Biochemist: The target is a thioesterase, with this sequence: MAMTPHFSCDSEVYFDELDVNGVLHNSRYAVHVERALTAWFEAAGRGWRDPRDRHEDIVYAVREFTAEFLAPVTAPTVLRVDLRLDRVGRTSAVHRWRCSDAGVVVARGQRAIVKIDPATGTAKPWTGWFRSLVSSEV

The starting binder is: SREERLRAALLEAFRASARREGVELSPATEAALRRLVEWVMEYLAVIYALYPGVRRVTFNFPHRLDDGRHVQLRIEVLQQ

In silico complex, binder last:
Amino acid sequence: MAMTPHFSCDSEVYFDELDVNGVLHNSRYAVHVERALTAWFEAAGRGWRDPRDRHEDIVYAVREFTAEFLAPVTAPTVLRVDLRLDRVGRTSAVHRWRCSDAGVVVARGQRAIVKIDPATGTAKPWTGWFRSLVSSEV
Amino acid sequence: SREERLRAALLEAFRASARREGVELSPATEAALRRLVEWVMEYLAVIYALYPGVRRVTFNFPHRLDDGRHVQLRIEVLQQ
């Protein structure tokens, strides 16, 4: 299914991420997705770099993770990671993600998140900043 | 151990998925399913480390059989 991304970035795959058969470990896609999400938040001015200034909407828990593995990555490369924020509820949302190698989609999936108050562990509403991410285009 | 129980449950889930697709469980198919179980075990370890509160992890593996058929092997792991 085609996806119009809200954010895209490049993510380097290094030789040491490949298994003994020369294929990127499937587990590495979650890591590349996390790196891309961090880049998105940094681009939106609300990243993790300043420990004294972390926006409340980037502190959340992942409750569901779904991945489809469509084609192998068999050499070091630069993945294109596309991200979209969907299904934004009061305290929950879904990120859709897609990884491409040289224009070929190699993996895709989604993750369901819940905003968590770190002091209490309970769900907390998104602010207008989070909701504004759906209008962002790269 | 808990890992041994999870491996056995995943293997049975993959067997059930293969049977639903009409796949005979030949020795070659059994070997392929055991390899998929180990891939899922490795991935789950990373997912649980990244997301300790995750409740559901779903993997879809489009898999091509030796006779040219494509099957969708879907595994859903519920946690806590």

All structures and outcomes here come from computation, not from experiment.

The first mutant changes binder Tyr51 to Gln. This loop tyrosine hydrogen-bonds to the target's Glu34 and Arg111 and rests against Glu34, Val62 and Phe65. What would you expect the mutation to do to binding, if anything?

Structural biologist: Probably weaken it greatly. The mutant cannot be placed on the target with confidence. Glutamine can form hydrogen bonds, but presumably cannot replace a ring that covers a nonpolar patch while holding its hydroxyl near two charged groups. The starting design remains our template, the best design so far.

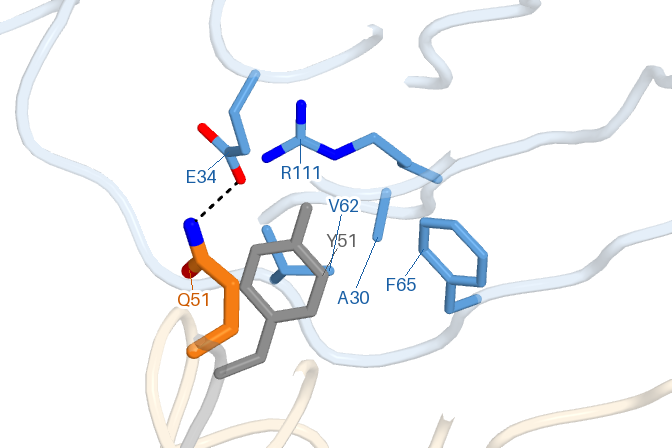
Binder Tyr51 to Gln, with the old side chain gray, the new one orange, and target residues including Glu34, Val62, Phe65 and Arg111 blue. Only one of the repeated predictions is pictured each time, with dashes for its possible hydrogen bonds; a bond that most other predictions lack is treated as absent in the text.

Biochemist: Ile47, in the binder's second helix, lies against target Phe65. Is Ile47 to Lys likely to hurt the interaction?

Structural biologist: Yes, it is predicted to hurt badly, and no reliable bound arrangement emerges. The likely cost is putting a charge where a hydrocarbon side chain met an aromatic ring.

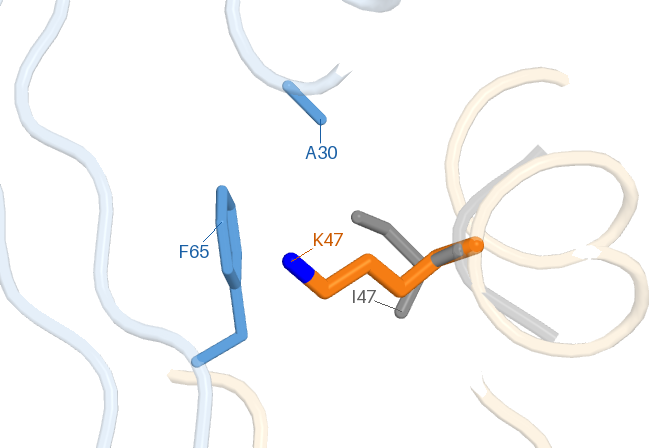
Binder Ile47 to Lys, overlaid on the template's pose beside target Ala30 and Phe65.

Biochemist: Val57, in the binder's first strand, only grazes target Phe65. Weaker or stronger with Val57 to Trp?

Structural biologist: Much weaker, by prediction. The modelled complex is too uncertain to read contacts from. There may simply be no room for tryptophan without disturbing the strand or the binder's fold.

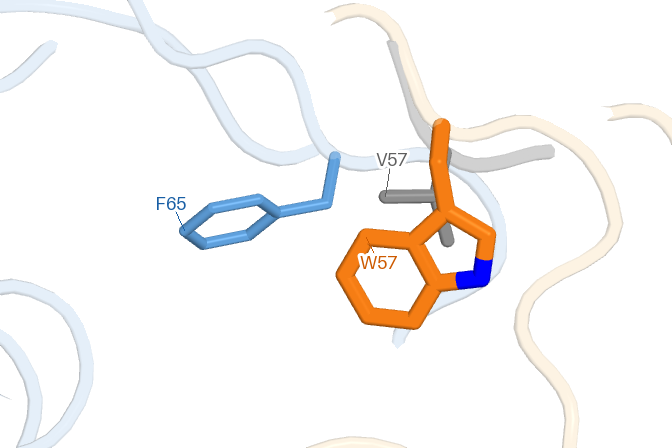
Binder Val57 to Trp, beside target Phe65.

Biochemist: On the same strand, Thr58 makes backbone hydrogen bonds with target Phe65 and Ala67 and touches Thr66. Is binding preserved, improved or reduced after Thr58 to Arg?

Structural biologist: Preserved in the model, so the template stays. Arginine keeps the same backbone bonds and the contact with target Thr66. Strands pair through their main chains, which probably explains why such a different side chain is tolerated.

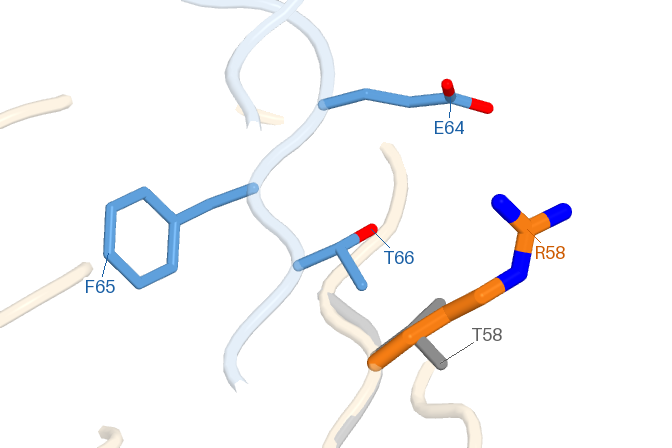
Binder Thr58 to Arg, with target Glu64, Phe65 and Thr66.

Biochemist: Back to binder Tyr51, with its ring against target Val62 and Phe65 and its bonds to Glu34 and Arg111. Does Tyr51 to Ser retain, exceed or fall short of the template's binding?

Structural biologist: It is predicted to fall far short. Serine touches only target Val62, and a new contact between that residue and binder Val54 does not compensate. Serine seems too short to reach the charged partners or cover target Phe65.

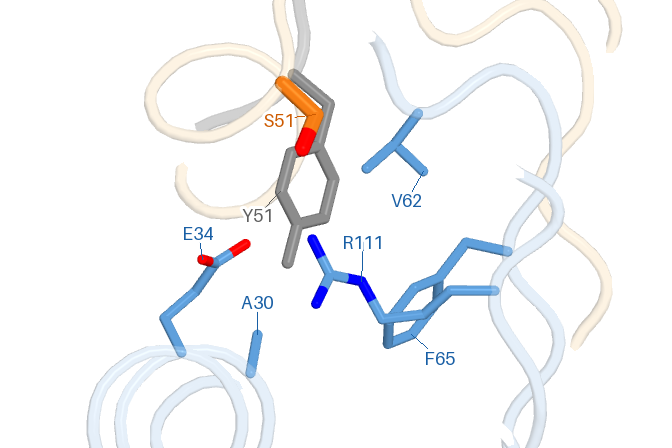
Binder Tyr51 to Ser, with target Glu34, Val62, Phe65 and Arg111.

Biochemist: Arg56, in the binder's first strand, pairs its backbone with target Arg63 and Phe65 and lies along Glu64, forming a salt bridge. What should Arg56 to Gly do to binding?

Structural biologist: I expect it to weaken binding. Glycine keeps the pairing but loses target Glu64 altogether. Binder Leu50 also leaves target Ala30, and binder Val54 loses its backbone bond to target Val62. Both the missing charge pair and glycine's flexibility could contribute.

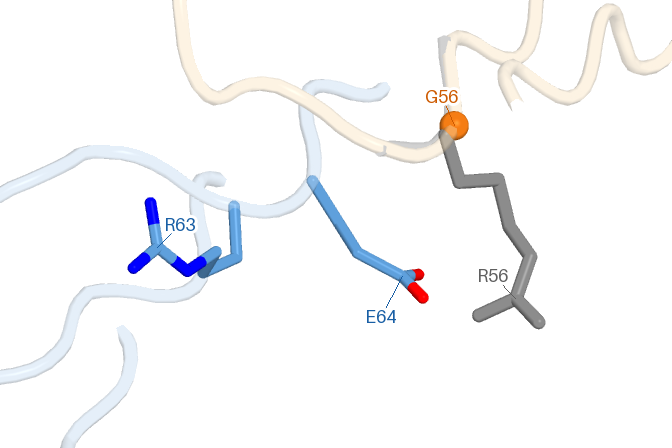
Binder Arg56 to Gly, with target Arg63 and Glu64.

Biochemist: In the template, loop residue Val54 has that backbone bond to target Val62 and sits against Arg63 and Glu64. Would Val54 to Lys harm the interaction?

Structural biologist: Yes, severely, according to the prediction, which finds no trustworthy placement for the binder. A long, positive side chain may fit poorly so near target Arg63, but there are no contacts to confirm that.

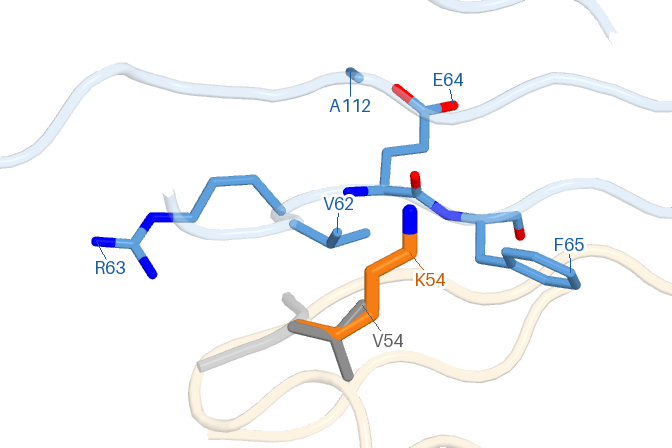
Binder Val54 to Lys, overlaid on the template's pose near target Val62, Arg63, Glu64 and Phe65.

Biochemist: Binder Ile47 to Phe keeps the residue facing target Phe65 nonpolar. Is that weaker or stronger?

Structural biologist: Weaker, as computed. The ring reaches target Ala30 as well as Phe65, but hydrogen bonds disappear from binder Tyr43, Tyr51 and Val54 to target Asn26, Arg111 and Val62, respectively. Its bulk may nudge the surrounding interface out of place.

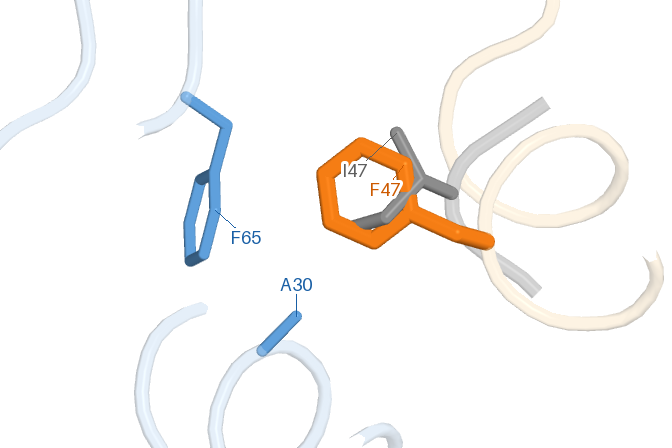
Binder Ile47 to Phe, with target Ala30 and Phe65.

Biochemist: Binder Ile47 to Val shortens the side chain that meets target Phe65. Is binding preserved, improved or reduced?

Structural biologist: Predicted binding is preserved, and the template keeps isoleucine. Valine only brushes target Phe65. The hydrogen bonds from binder Tyr43 and Val54 go again, as does binder Pro62's contact with target Phe69, so those losses need not be costly. Position 47 appears to accept trimming better than bulk or charge.

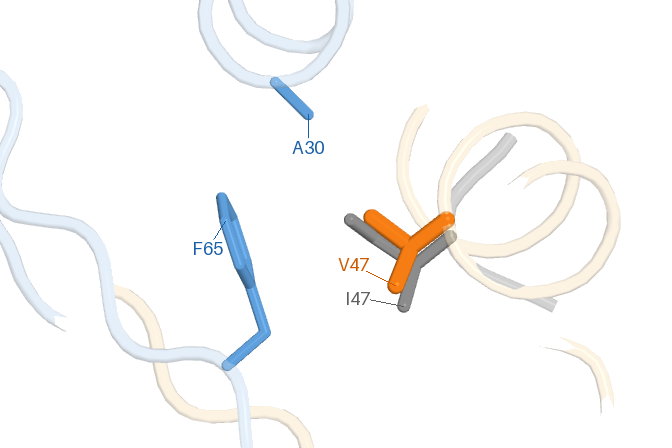
Binder Ile47 to Val, with target Ala30 and Phe65.

Biochemist: Asn60, in the binder's first strand, pairs with the backbone of target Ala67 and Phe69 and touches Glu68. Does Asn60 to Ala match, exceed or fall short of the template?

Structural biologist: It exceeds it in predicted binding and becomes the new template. The backbone pairing holds, yet the contact with target Glu68 goes, along with the links from binder Tyr43 to the backbone of target Asn26, Tyr51 to target Arg111, and Pro62 to target Phe69. The contacts do not explain the gain. Perhaps asparagine, which often favors turns, suits this strand less well.

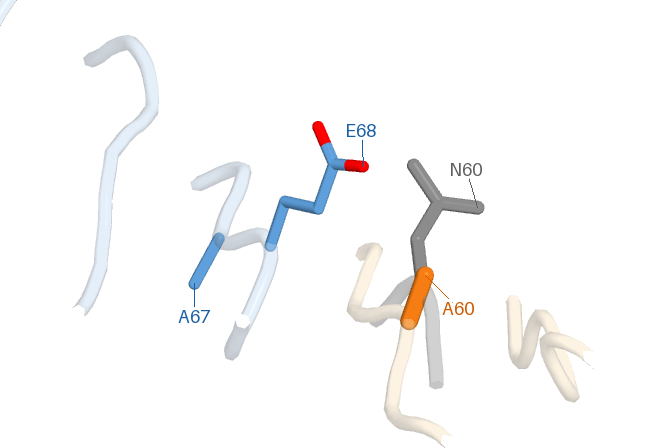
Binder Asn60 to Ala, with target Ala67 and Glu68.

Biochemist: Trp39, in the binder's second helix, leans on target Asn26. What do you expect from Trp39 to Gln?

Structural biologist: Stronger binding is predicted, so Gln39 joins Ala60 in the template. Glutamine hydrogen-bonds to target Asn26, and an amide plausibly suits that polar partner better than a large ring does. Elsewhere, binder Ala60 now touches target Glu68, binder Arg74 forms a salt bridge with it, and binder Pro62 regains target Phe69.

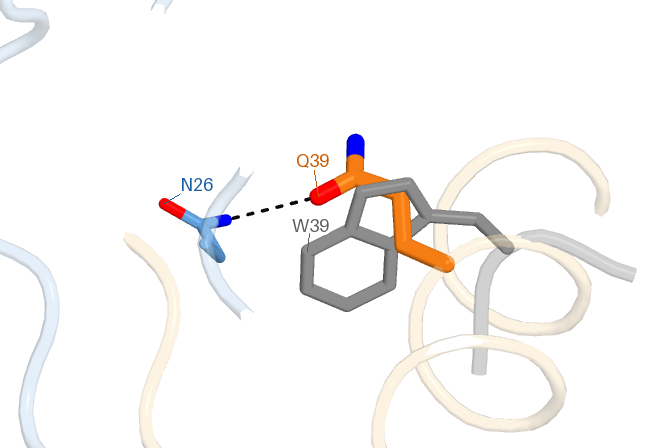
Binder Trp39 to Gln, beside target Asn26.

Biochemist: So Pro62, further along the binder's first strand, rests on target Phe69. Is Pro62 to Phe likely to hurt?

Structural biologist: Yes, modelled binding drops. Phenylalanine contacts target Leu70 instead of Phe69. The large, rigid ring may be awkward to accommodate here, and proline stays.

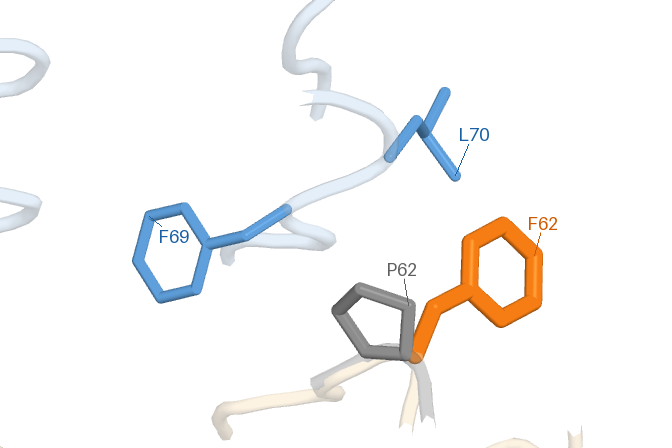
Binder Pro62 to Phe, with target Phe69 and Leu70.

Biochemist: Binder Thr58 still pairs with target Phe65 and Ala67 and touches Thr66. Weaker or stronger with Thr58 to Ser?

Structural biologist: Neither, in the prediction, and the template is unchanged. Serine maintains all those contacts, suggesting that threonine's methyl group adds little.

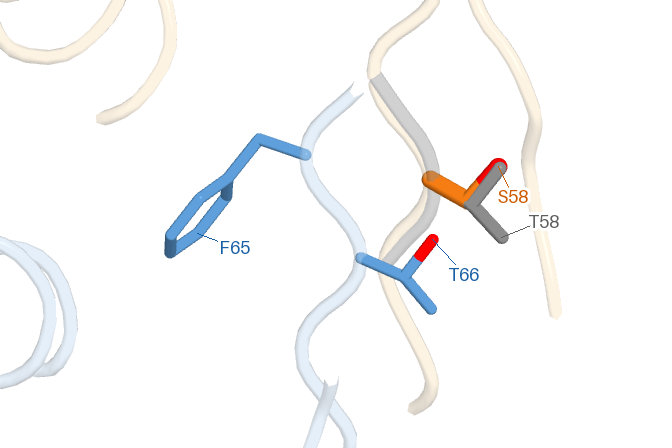
Binder Thr58 to Ser, with target Phe65 and Thr66.

Biochemist: Arg74, on the binder's second strand, has the salt bridge to target Glu68. Does Arg74 to Leu preserve, improve or reduce binding?

Structural biologist: It reduces computed binding, so arginine stays. Leucine makes no lasting contact with the target. Being shorter and uncharged, it offers little to a glutamate, and the lost salt bridge is the likely cost.

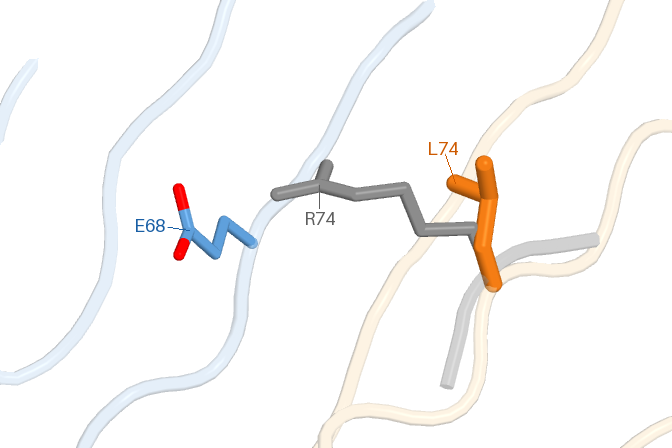
Binder Arg74 to Leu, beside target Glu68.

Biochemist: Binder Thr58 to Ile removes the hydroxyl from the residue that touches target Thr66 and pairs with Phe65 and Ala67. Does this mutant retain, exceed or fall short of the template's binding?

Structural biologist: It is expected to retain it, and threonine stays. The contacts are the same once more. With arginine, serine and isoleucine all tolerated, the backbone seems to do the work here.

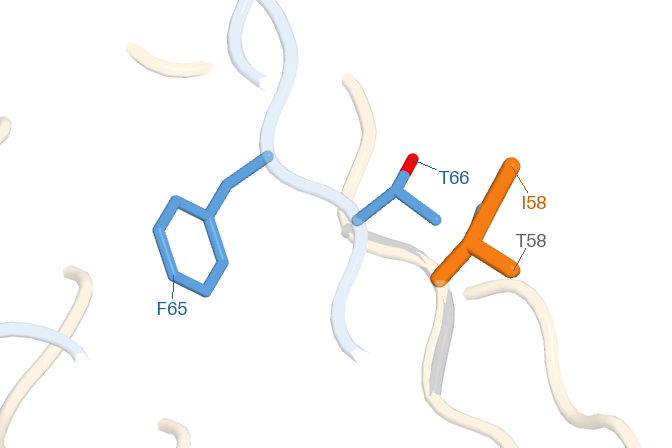
Binder Thr58 to Ile, with target Phe65 and Thr66.

Biochemist: Now two binder mutations together, Tyr51 to His and Thr58 to Tyr. In this template, Tyr51 hydrogen-bonds to target Glu34 and lies against it, Val62 and Phe65, while Thr58 has its usual pairing and touches target Thr66. What would you expect?

Structural biologist: Weaker binding is the prediction, so neither is kept. His51 touches only target Val62, whereas Tyr58 keeps threonine's contacts. That points to the smaller ring at 51, in line with the other substitutions there, although this mutant cannot separate the two effects.

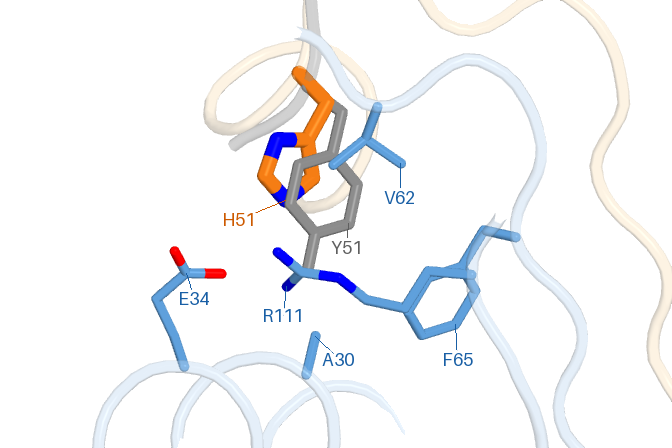
Binder Tyr51 to His, with target Glu34, Val62, Phe65 and Arg111.

Biochemist: Another pair is binder Tyr43 to Thr with Leu65 to Ala. Tyr43, in the second helix, hydrogen-bonds to the backbone of target Asn26 and contacts Asn26, Ser27, Phe65 and Phe69. The binder's Leu65, in the first strand, has no consistent contact with the target. Is the pair likely to hurt?

Structural biologist: No, it is predicted to help, and both mutations enter the template. Thr43 touches only target Ser27, and binder Ala65 still has no stable partner on the target, so the contacts do not account for the gain. Smaller side chains might let the binder settle more comfortably, but neither mutation can be credited alone.

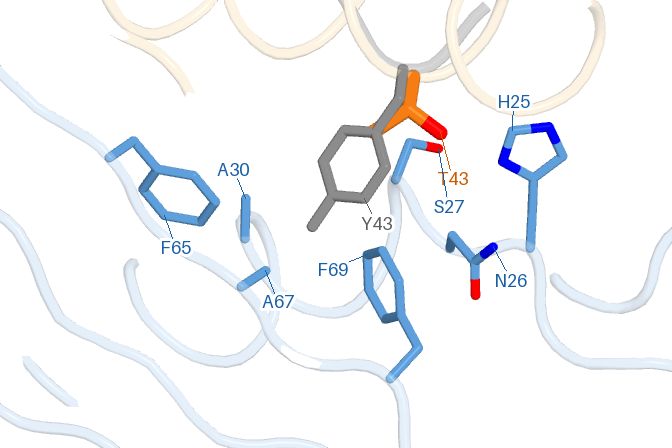
Binder Tyr43 to Thr, with target residues including Asn26, Ser27, Phe65 and Phe69.

Biochemist: Binder Pro62 still rests on target Phe69. Weaker or stronger with Pro62 to Ile?

Structural biologist: Neither, as modelled, so proline stays. Isoleucine switches to target Leu70, just as phenylalanine did. The switch alone therefore seems harmless, and phenylalanine's penalty more likely reflects its size or shape, though the templates differ.

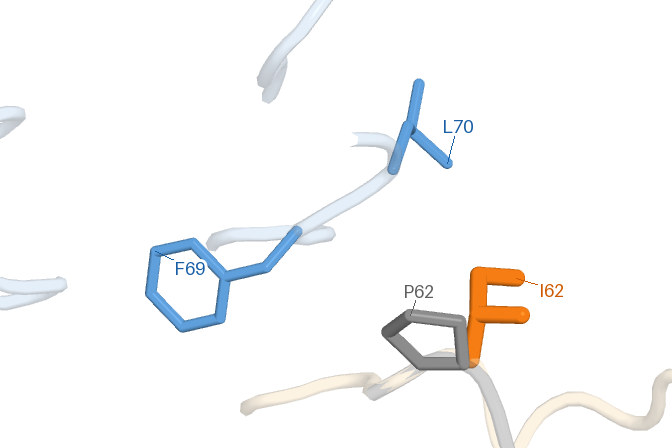
Binder Pro62 to Ile, with target Phe69 and Leu70.

Biochemist: Which design is best overall?

Structural biologist: The one carrying Trp39 to Gln, Tyr43 to Thr, Asn60 to Ala and Leu65 to Ala. Its predicted binding is far better than the starting design's, and its interface is modelled with confidence.

Its sequence is: SREERLRAALLEAFRASARREGVELSPATEAALRRLVEQVMETLAVIYALYPGVRRVTFAFPHRADDGRHVQLRIEVLQQ

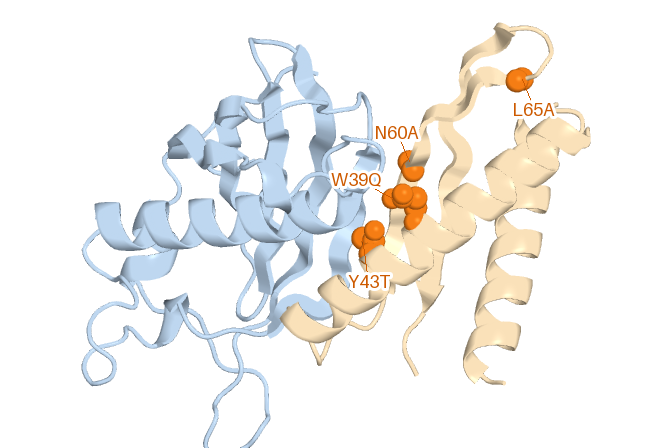
The whole final complex, with the target pale blue, the binder pale orange and the side chains that differ from the start as orange spheres.

Biochemist: What does this target want from a binder?

Structural biologist: The predictions favor a loop and strand that pair with the target's backbone from Val62 to Phe69, using binder positions 54, 55, 56, 58 and 60. Along that stretch, position 58 accepts varied side chains, and alanine does better than asparagine at 60. Binder Phe59, Phe61 and Pro62 gather around target Phe69, although the two phenylalanines are untested. Arginines at binder positions 56 and 74 are favored, apparently as partners for target Glu64 and Glu68.

Beside the strand, the models favor tyrosine at binder position 51, where it covers target Val62 and Phe65 and reaches Glu34 and Arg111. Binder position 47 suits a compact nonpolar residue, isoleucine or valine. Facing target Asn26 and Ser27, the preference is for glutamine at binder position 39 and threonine at 43, the latter assessed only together with alanine at 65.

The changes to avoid in the binder, by these predictions, are smaller polar residues at 51, lysine at 47 or 54, large rings at 47, 57 or 62, and loss of either salt-bridging arginine.